Interviewer: What is the target?

Designer: An AsnC-like helix-turn-helix protein from Defluviimonas, possibly just one domain of it. The site spans a helix and the neighboring strands.

Interviewer: The target sequence is: MRCVFVQFRCHPGQTYGVADAIYDREVVSELYSTSGEYDLMAKVYVPEDADVGHWLNEKLFDIPGISRTLTTMTFRAF

The starting binder, a nanobody, is: QVKLQQSGGGLVQPGGSLRLSCAASESLDNLLRAGWYRQAPGNQRELVATISHDGEIDYADSVKGRFTISRDNAKNTVYLQMNNLEPGDTAVYYCNLRLFNSEDALRSYWGQGTQVTVSS

Backbone model:
């Protein structure tokens, strides 16, 4: 499994609905409300053999109410 | 840590009414969804009713028209009004709150459970 972080910017008034949908997808280990340019921060484990972009699109990015995302790839940080 | 305290269950005759309460230890302003679930012996826990942050409500078909979910933010409490109770409603009822906690992390919290028994 590869650990990636995904930040979500949501349409006005839709952050809680998006967060609720993300929670129900059961693919995110942690989800936080954040301030600044993005509204949500998710910690996601992606299969080692998967294309990260395609996997995230299939599992998360079809949720209505997302205006943009930022995916940060990680190395094994400690 | 959010704590949930349930109250209001008990023994009731068929056709009777009960109101369940679920009081939270912190504000419901960050609530995404509240729900009531029930579990009869030998069964999986099943959804009864939910209310979302924007007030959208869903009921299980088996309780629609008889049960009403509501919330009172001033009291940090979620309610389930149960009318026209039937023996099939006998179960332990659990409240569940999905909210951003004091660390801004999305978490799901469960109440301790309240027994509802419908029998003559």

How should we read the comparisons?

Designer: All structures and binding effects are computed estimates, with no experimental confirmation. Numbering runs sequentially along each chain, without an antibody scheme. Substitutions are always in the binder, and each round is compared with the parent sequence, the best design so far.

Interviewer: What does p.Arg33His do in CDR1?

Designer: Predicted affinity decreases. Arginine's salt bridge to target Asp20 becomes a hydrogen bond. The shorter, mostly neutral histidine probably complements that acid less well, so Arg33 stays.

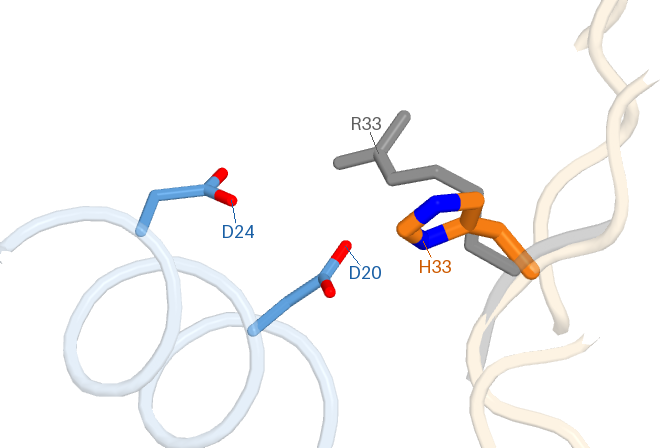
The p.Arg33His substitution beside target Asp20 and Asp24, with the old side chain gray, the new one orange and target residues blue. Here and below, any dashes link polar atoms that lie close in one sampled model; the discussion ignores those that don't recur across predictions.

Interviewer: And p.Asp29Leu in CDR1 with p.Ala105Gly in CDR3?

Designer: The pair ranks worse and is dropped. Either residue at 29 only grazes target Tyr16. Ala105 rests against target Tyr32, whereas glycine just brushes it and Leu31. The backbone hydrogen bond from binder Asp104 to target Ser33 also disappears. A looser CDR3 is plausible, though the two effects cannot be separated.

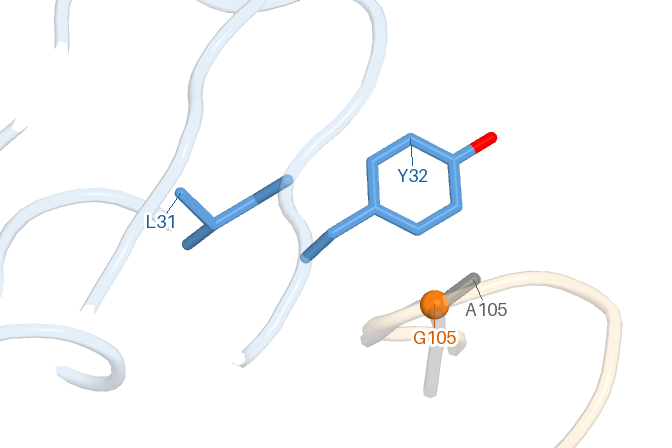
The p.Ala105Gly substitution with target Leu31 and Tyr32.

Interviewer: What about p.Arg33Tyr with p.Asp104Thr?

Designer: That is expected to be a far weaker binder, and is set aside. It has no reliable modeled position on the target, so its contacts are unknown. Tyrosine cannot reproduce the salt bridge to target Asp20, but changing the residue against target Ser33 could matter too.

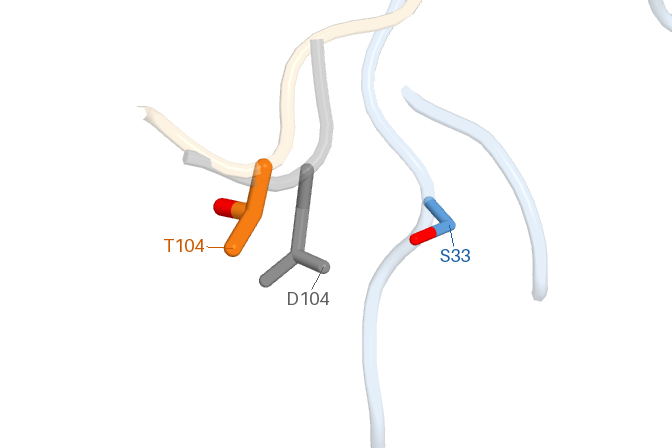
The p.Asp104Thr substitution beside target Ser33.

Interviewer: How does p.Phe100Tyr fare in CDR3?

Designer: It is predicted to be severely damaging, leaving the binding arrangement uncertain. Phe100 nestles among target Tyr16, Ala19, Tyr32 and Ser33. Tyrosine adds only a hydroxyl, which suggests there is no room or hydrogen-bond partner for one. The phenylalanine stays.

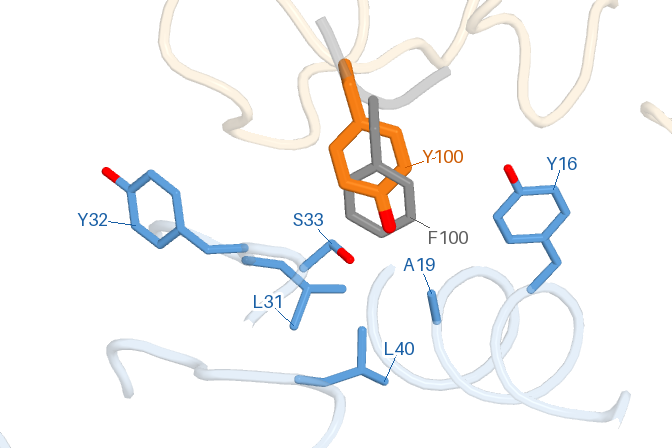
The p.Phe100Tyr substitution among target Tyr16, Ala19, Leu31, Tyr32, Ser33 and Leu40.

Interviewer: What happens with p.Arg33Lys and p.Arg98Thr?

Designer: Predicted affinity decreases sharply, so neither is kept. In the parent sequence, Arg98 of CDR3 forms salt bridges with target Asp20 and Asp24, hydrogen-bonds to the Asp20 backbone and lies against Tyr23. The variant cannot be placed with confidence. Threonine lacks the reach and charge for that network, while lysine keeps the charge at 33 but changes its geometry. Either could contribute.

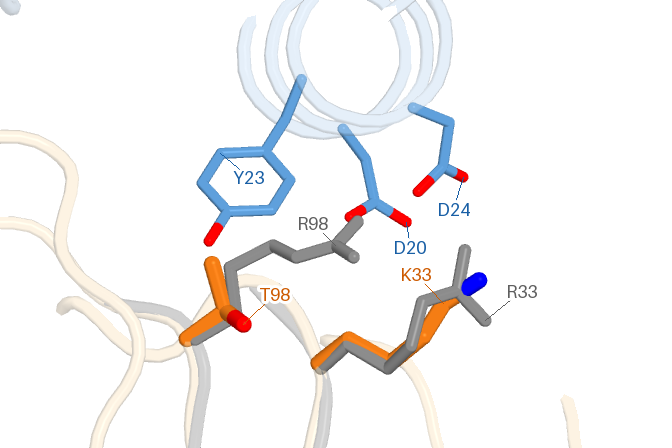
The p.Arg98Thr and p.Arg33Lys substitutions, laid onto the earlier design's pose, with target Asp20, Tyr23 and Asp24.

Interviewer: And p.Asp104Gly?

Designer: Predicted affinity increases, and this becomes the parent sequence. Glycine gives up aspartate's packing against target Ser33 but keeps the backbone hydrogen bond to it. The contacts alone don't explain the gain. Shedding a negative charge near an acidic site may help.

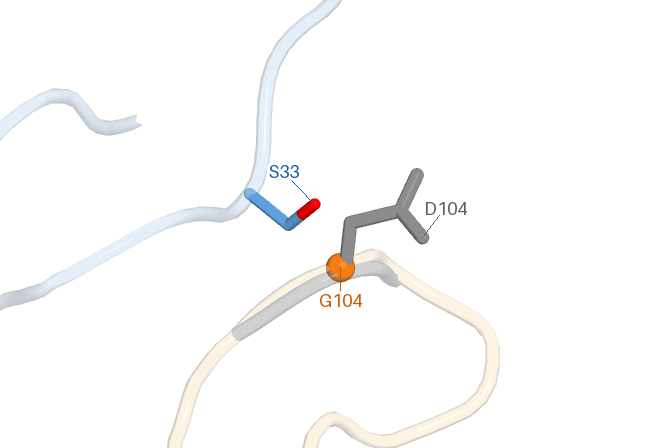
The p.Asp104Gly substitution beside target Ser33.

Interviewer: What comes of p.Asn30Arg in CDR1 with p.Ala105Arg?

Designer: The pair is computed to be favorable, and both join Gly104 in the parent sequence. Position 30 trades a hydrogen bond to target Tyr16 for a glancing contact. Arg105 keeps alanine's contact with target Tyr32, extends to Glu30 and hydrogen-bonds to the Ser29 backbone. That broader coverage may explain the gain, but neither substitution is isolated.

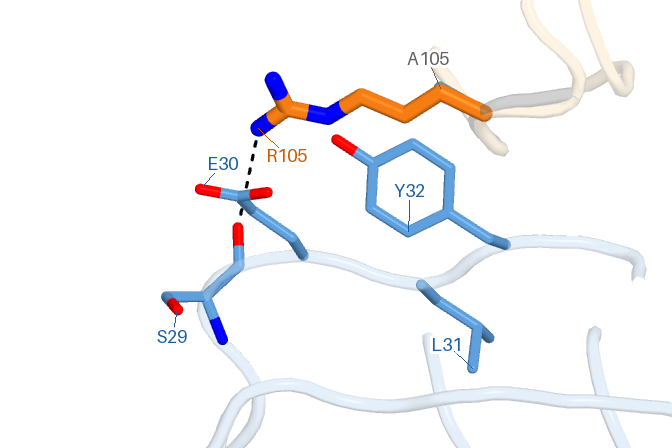
The p.Ala105Arg substitution with target Ser29, Glu30, Leu31 and Tyr32.

Interviewer: How about p.Leu32Asn in CDR1 with p.Glu103Met in CDR3?

Designer: The variant ranks far worse and is discarded, with no dependable model of the complex. Leu32 sits against target Tyr16, Ala19 and Asp20, whereas Glu103 only skims target Tyr32. I suspect the cost of burying a polar amide in leucine's place, without excluding the methionine.

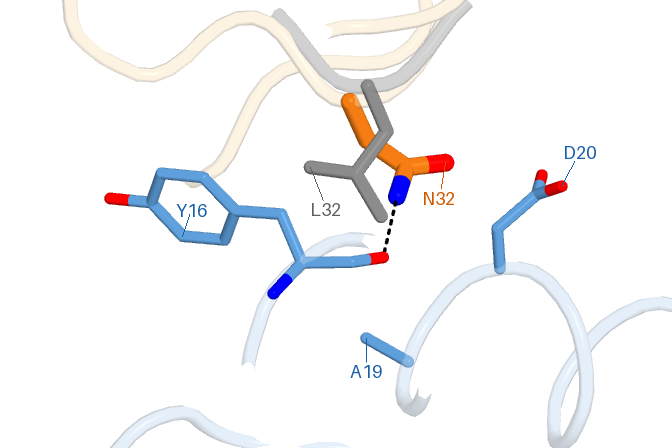
The p.Leu32Asn substitution with target Tyr16, Ala19 and Asp20.

Interviewer: What does p.His53Tyr do in CDR2?

Designer: It is predicted to be tolerated, ranking about level, so the parent sequence stands. Both rings lie against target Tyr16, and tyrosine also contacts Gly17 and hydrogen-bonds to its backbone. Those additions bring no clear predicted gain, perhaps because the new bond merely replaces one to water.

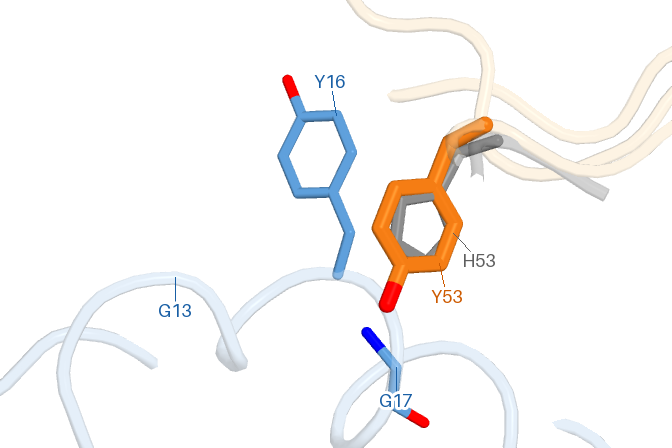
The p.His53Tyr substitution with target Gly13, Tyr16 and Gly17.

Interviewer: And p.Phe100Tyr in the current parent sequence?

Designer: It is again computed to be strongly unfavorable and is rejected. Phe100 now also touches target Leu40, while the tyrosine variant still finds no convincing placement. The same result in two backgrounds supports a snug, largely nonpolar pocket.

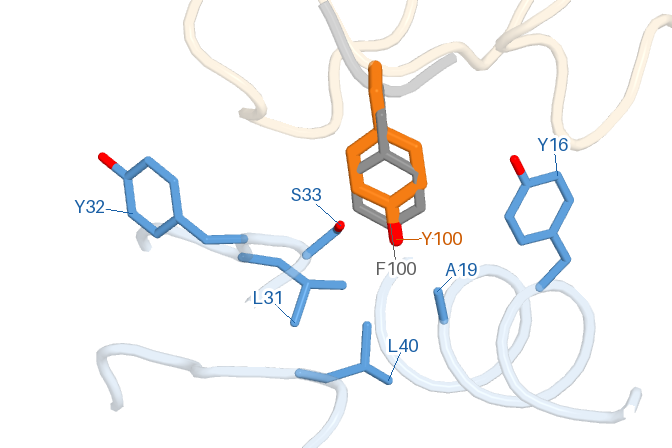
The p.Phe100Tyr substitution with target Tyr16, Ala19, Leu31, Tyr32, Ser33 and Leu40.

Interviewer: What about p.Arg30Gly with p.Arg105Leu?

Designer: Predicted affinity is essentially unchanged, and the arginines stay. Either residue at 30 makes only marginal contact with target Tyr16. Leu105 loses the hydrogen bond to target Ser29 but still covers Glu30 and Tyr32. Unless the substitutions offset each other, that coverage seems to matter more than charge.

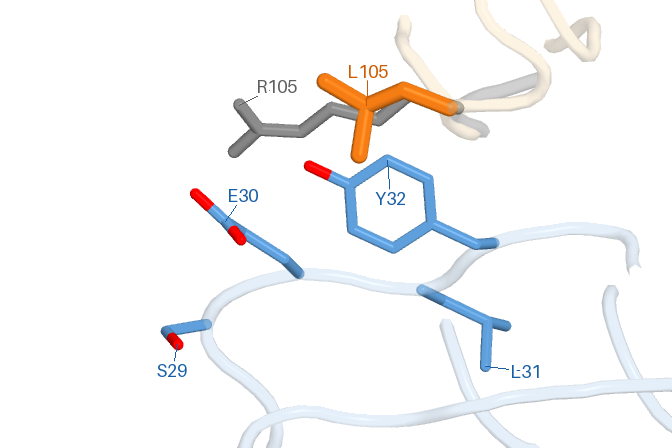
The p.Arg105Leu substitution with target Ser29, Glu30, Leu31 and Tyr32.

Interviewer: How does p.Gly104Arg compare?

Designer: It ranks about the same, so glycine remains. Both make the backbone hydrogen bond to target Ser33. With such different sizes accepted, glycine's earlier advantage probably owes more to removing aspartate than to being small or flexible.

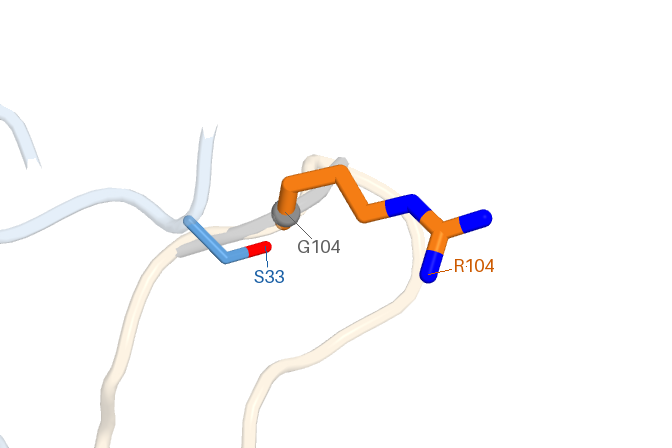
The p.Gly104Arg substitution beside target Ser33.

Interviewer: And p.Phe100Ile with p.Ser108Ile, both in CDR3?

Designer: This is expected to be a much weaker binder and is not retained. Ile100 still touches target Tyr16 and Ser33 but loses Ala19, Tyr32 and Leu40. Position 108 meets target Tyr23 either way, and binder Arg30 settles against target Tyr16. An underfilled pocket at 100 is the likelier cause, though Ile108 may contribute.

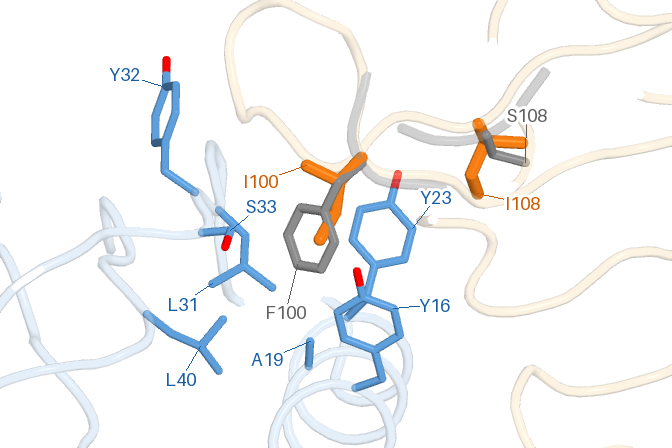
The p.Phe100Ile and p.Ser108Ile substitutions with target Tyr16, Ala19, Tyr23, Leu31, Tyr32, Ser33 and Leu40.

Interviewer: What happens with p.Arg33Ser and p.Phe100Leu?

Designer: They are predicted to be highly damaging together, and are dropped without a trustworthy picture of their contacts. In this parent sequence Arg33 forms salt bridges with both target Asp20 and Asp24, which serine cannot do. Leucine keeps position 100 nonpolar but lacks the broad, flat ring. Either loss could account for the result.

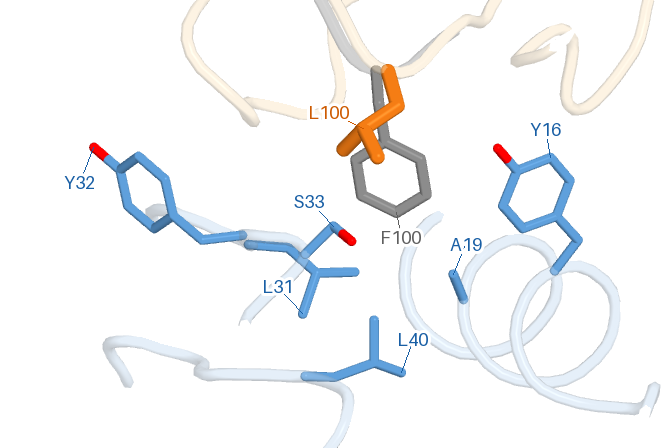
The p.Phe100Leu substitution, laid onto the earlier design's pose, with target Tyr16, Ala19, Leu31, Tyr32, Ser33 and Leu40.

Interviewer: How about p.Leu32Val with p.His53Tyr?

Designer: The combination is predicted to be advantageous and becomes the parent sequence. Valine keeps leucine's contacts with target Tyr16 and Asp20 but lets go of Ala19. Tyr53 again adds contact and a hydrogen bond to target Gly17, and binder Arg33 now also presses against target Asp20. Since Tyr53 alone is neutral, the gain points to valine or the pairing. A smaller side chain may let the loops seat more closely.

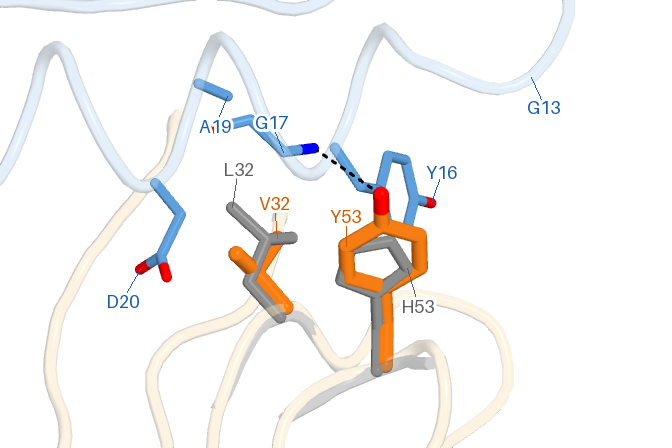
The p.Leu32Val and p.His53Tyr substitutions with target Gly13, Tyr16, Gly17, Ala19 and Asp20.

Interviewer: And p.Val32Phe with p.Arg107Glu in CDR3?

Designer: The pair ranks far worse and is not adopted. Its position on the target is unresolved. Phenylalanine may be too bulky where valine meets target Tyr16 and Asp20. Arg107 hardly contacts target Tyr23, but reversing its charge near an acidic surface could also hurt.

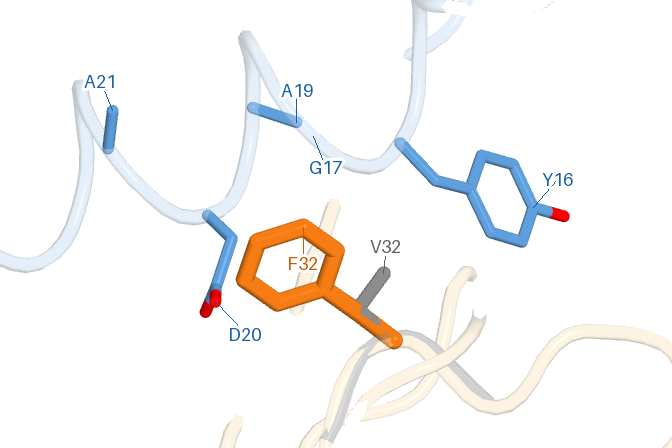
The p.Val32Phe substitution, laid onto the earlier design's pose, with target Tyr16, Gly17, Ala19, Asp20 and Ala21.

Interviewer: Which design is best overall?

Designer: The one carrying p.Asn30Arg, p.Leu32Val, p.His53Tyr, p.Asp104Gly and p.Ala105Arg. It ranks far better than the start, and its interface is modeled with confidence.

Its sequence is: QVKLQQSGGGLVQPGGSLRLSCAASESLDRLVRAGWYRQAPGNQRELVATISYDGEIDYADSVKGRFTISRDNAKNTVYLQMNNLEPGDTAVYYCNLRLFNSEGRLRSYWGQGTQVTVSS

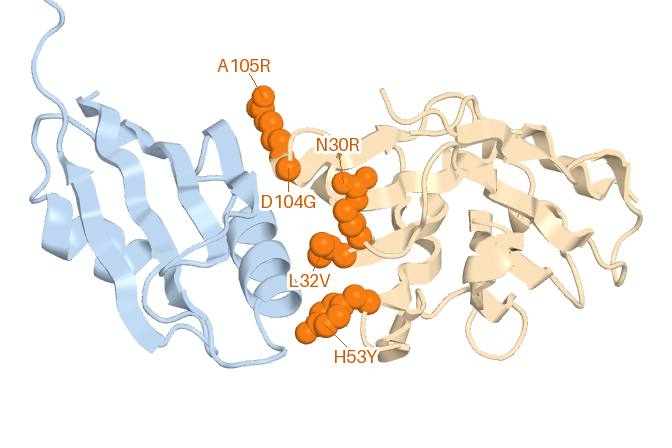
The final complex, with the target pale blue, the binder pale orange and side chains that differ from the start as orange spheres.

Interviewer: What does this target want from a binder?

Designer: The predictions favor arginines at binder positions 33 and 98, facing target Asp20 and Asp24, and phenylalanine at 100, among target Tyr16, Ala19, Ser33 and Leu40. They favor compact, nonpolar Val32 paired with Tyr53 against the helix.

Along the target's strand, the preferred models keep backbone hydrogen bonds from binder 104 to Ser33 and from binder Leu106 to Leu31. Leu106, never varied, also covers target Ala19 and Tyr23. Glycine or arginine suits 104, and a side chain reaching target Glu30 and Tyr32 appears to suit 105.

The clearest things to avoid are tyrosine at 100, histidine at 33 and aspartate at 104. Paired substitutions also caution, less certainly, against aliphatic residues at 100, polar or bulky ones at 32, and giving up either arginine facing the acidic helix.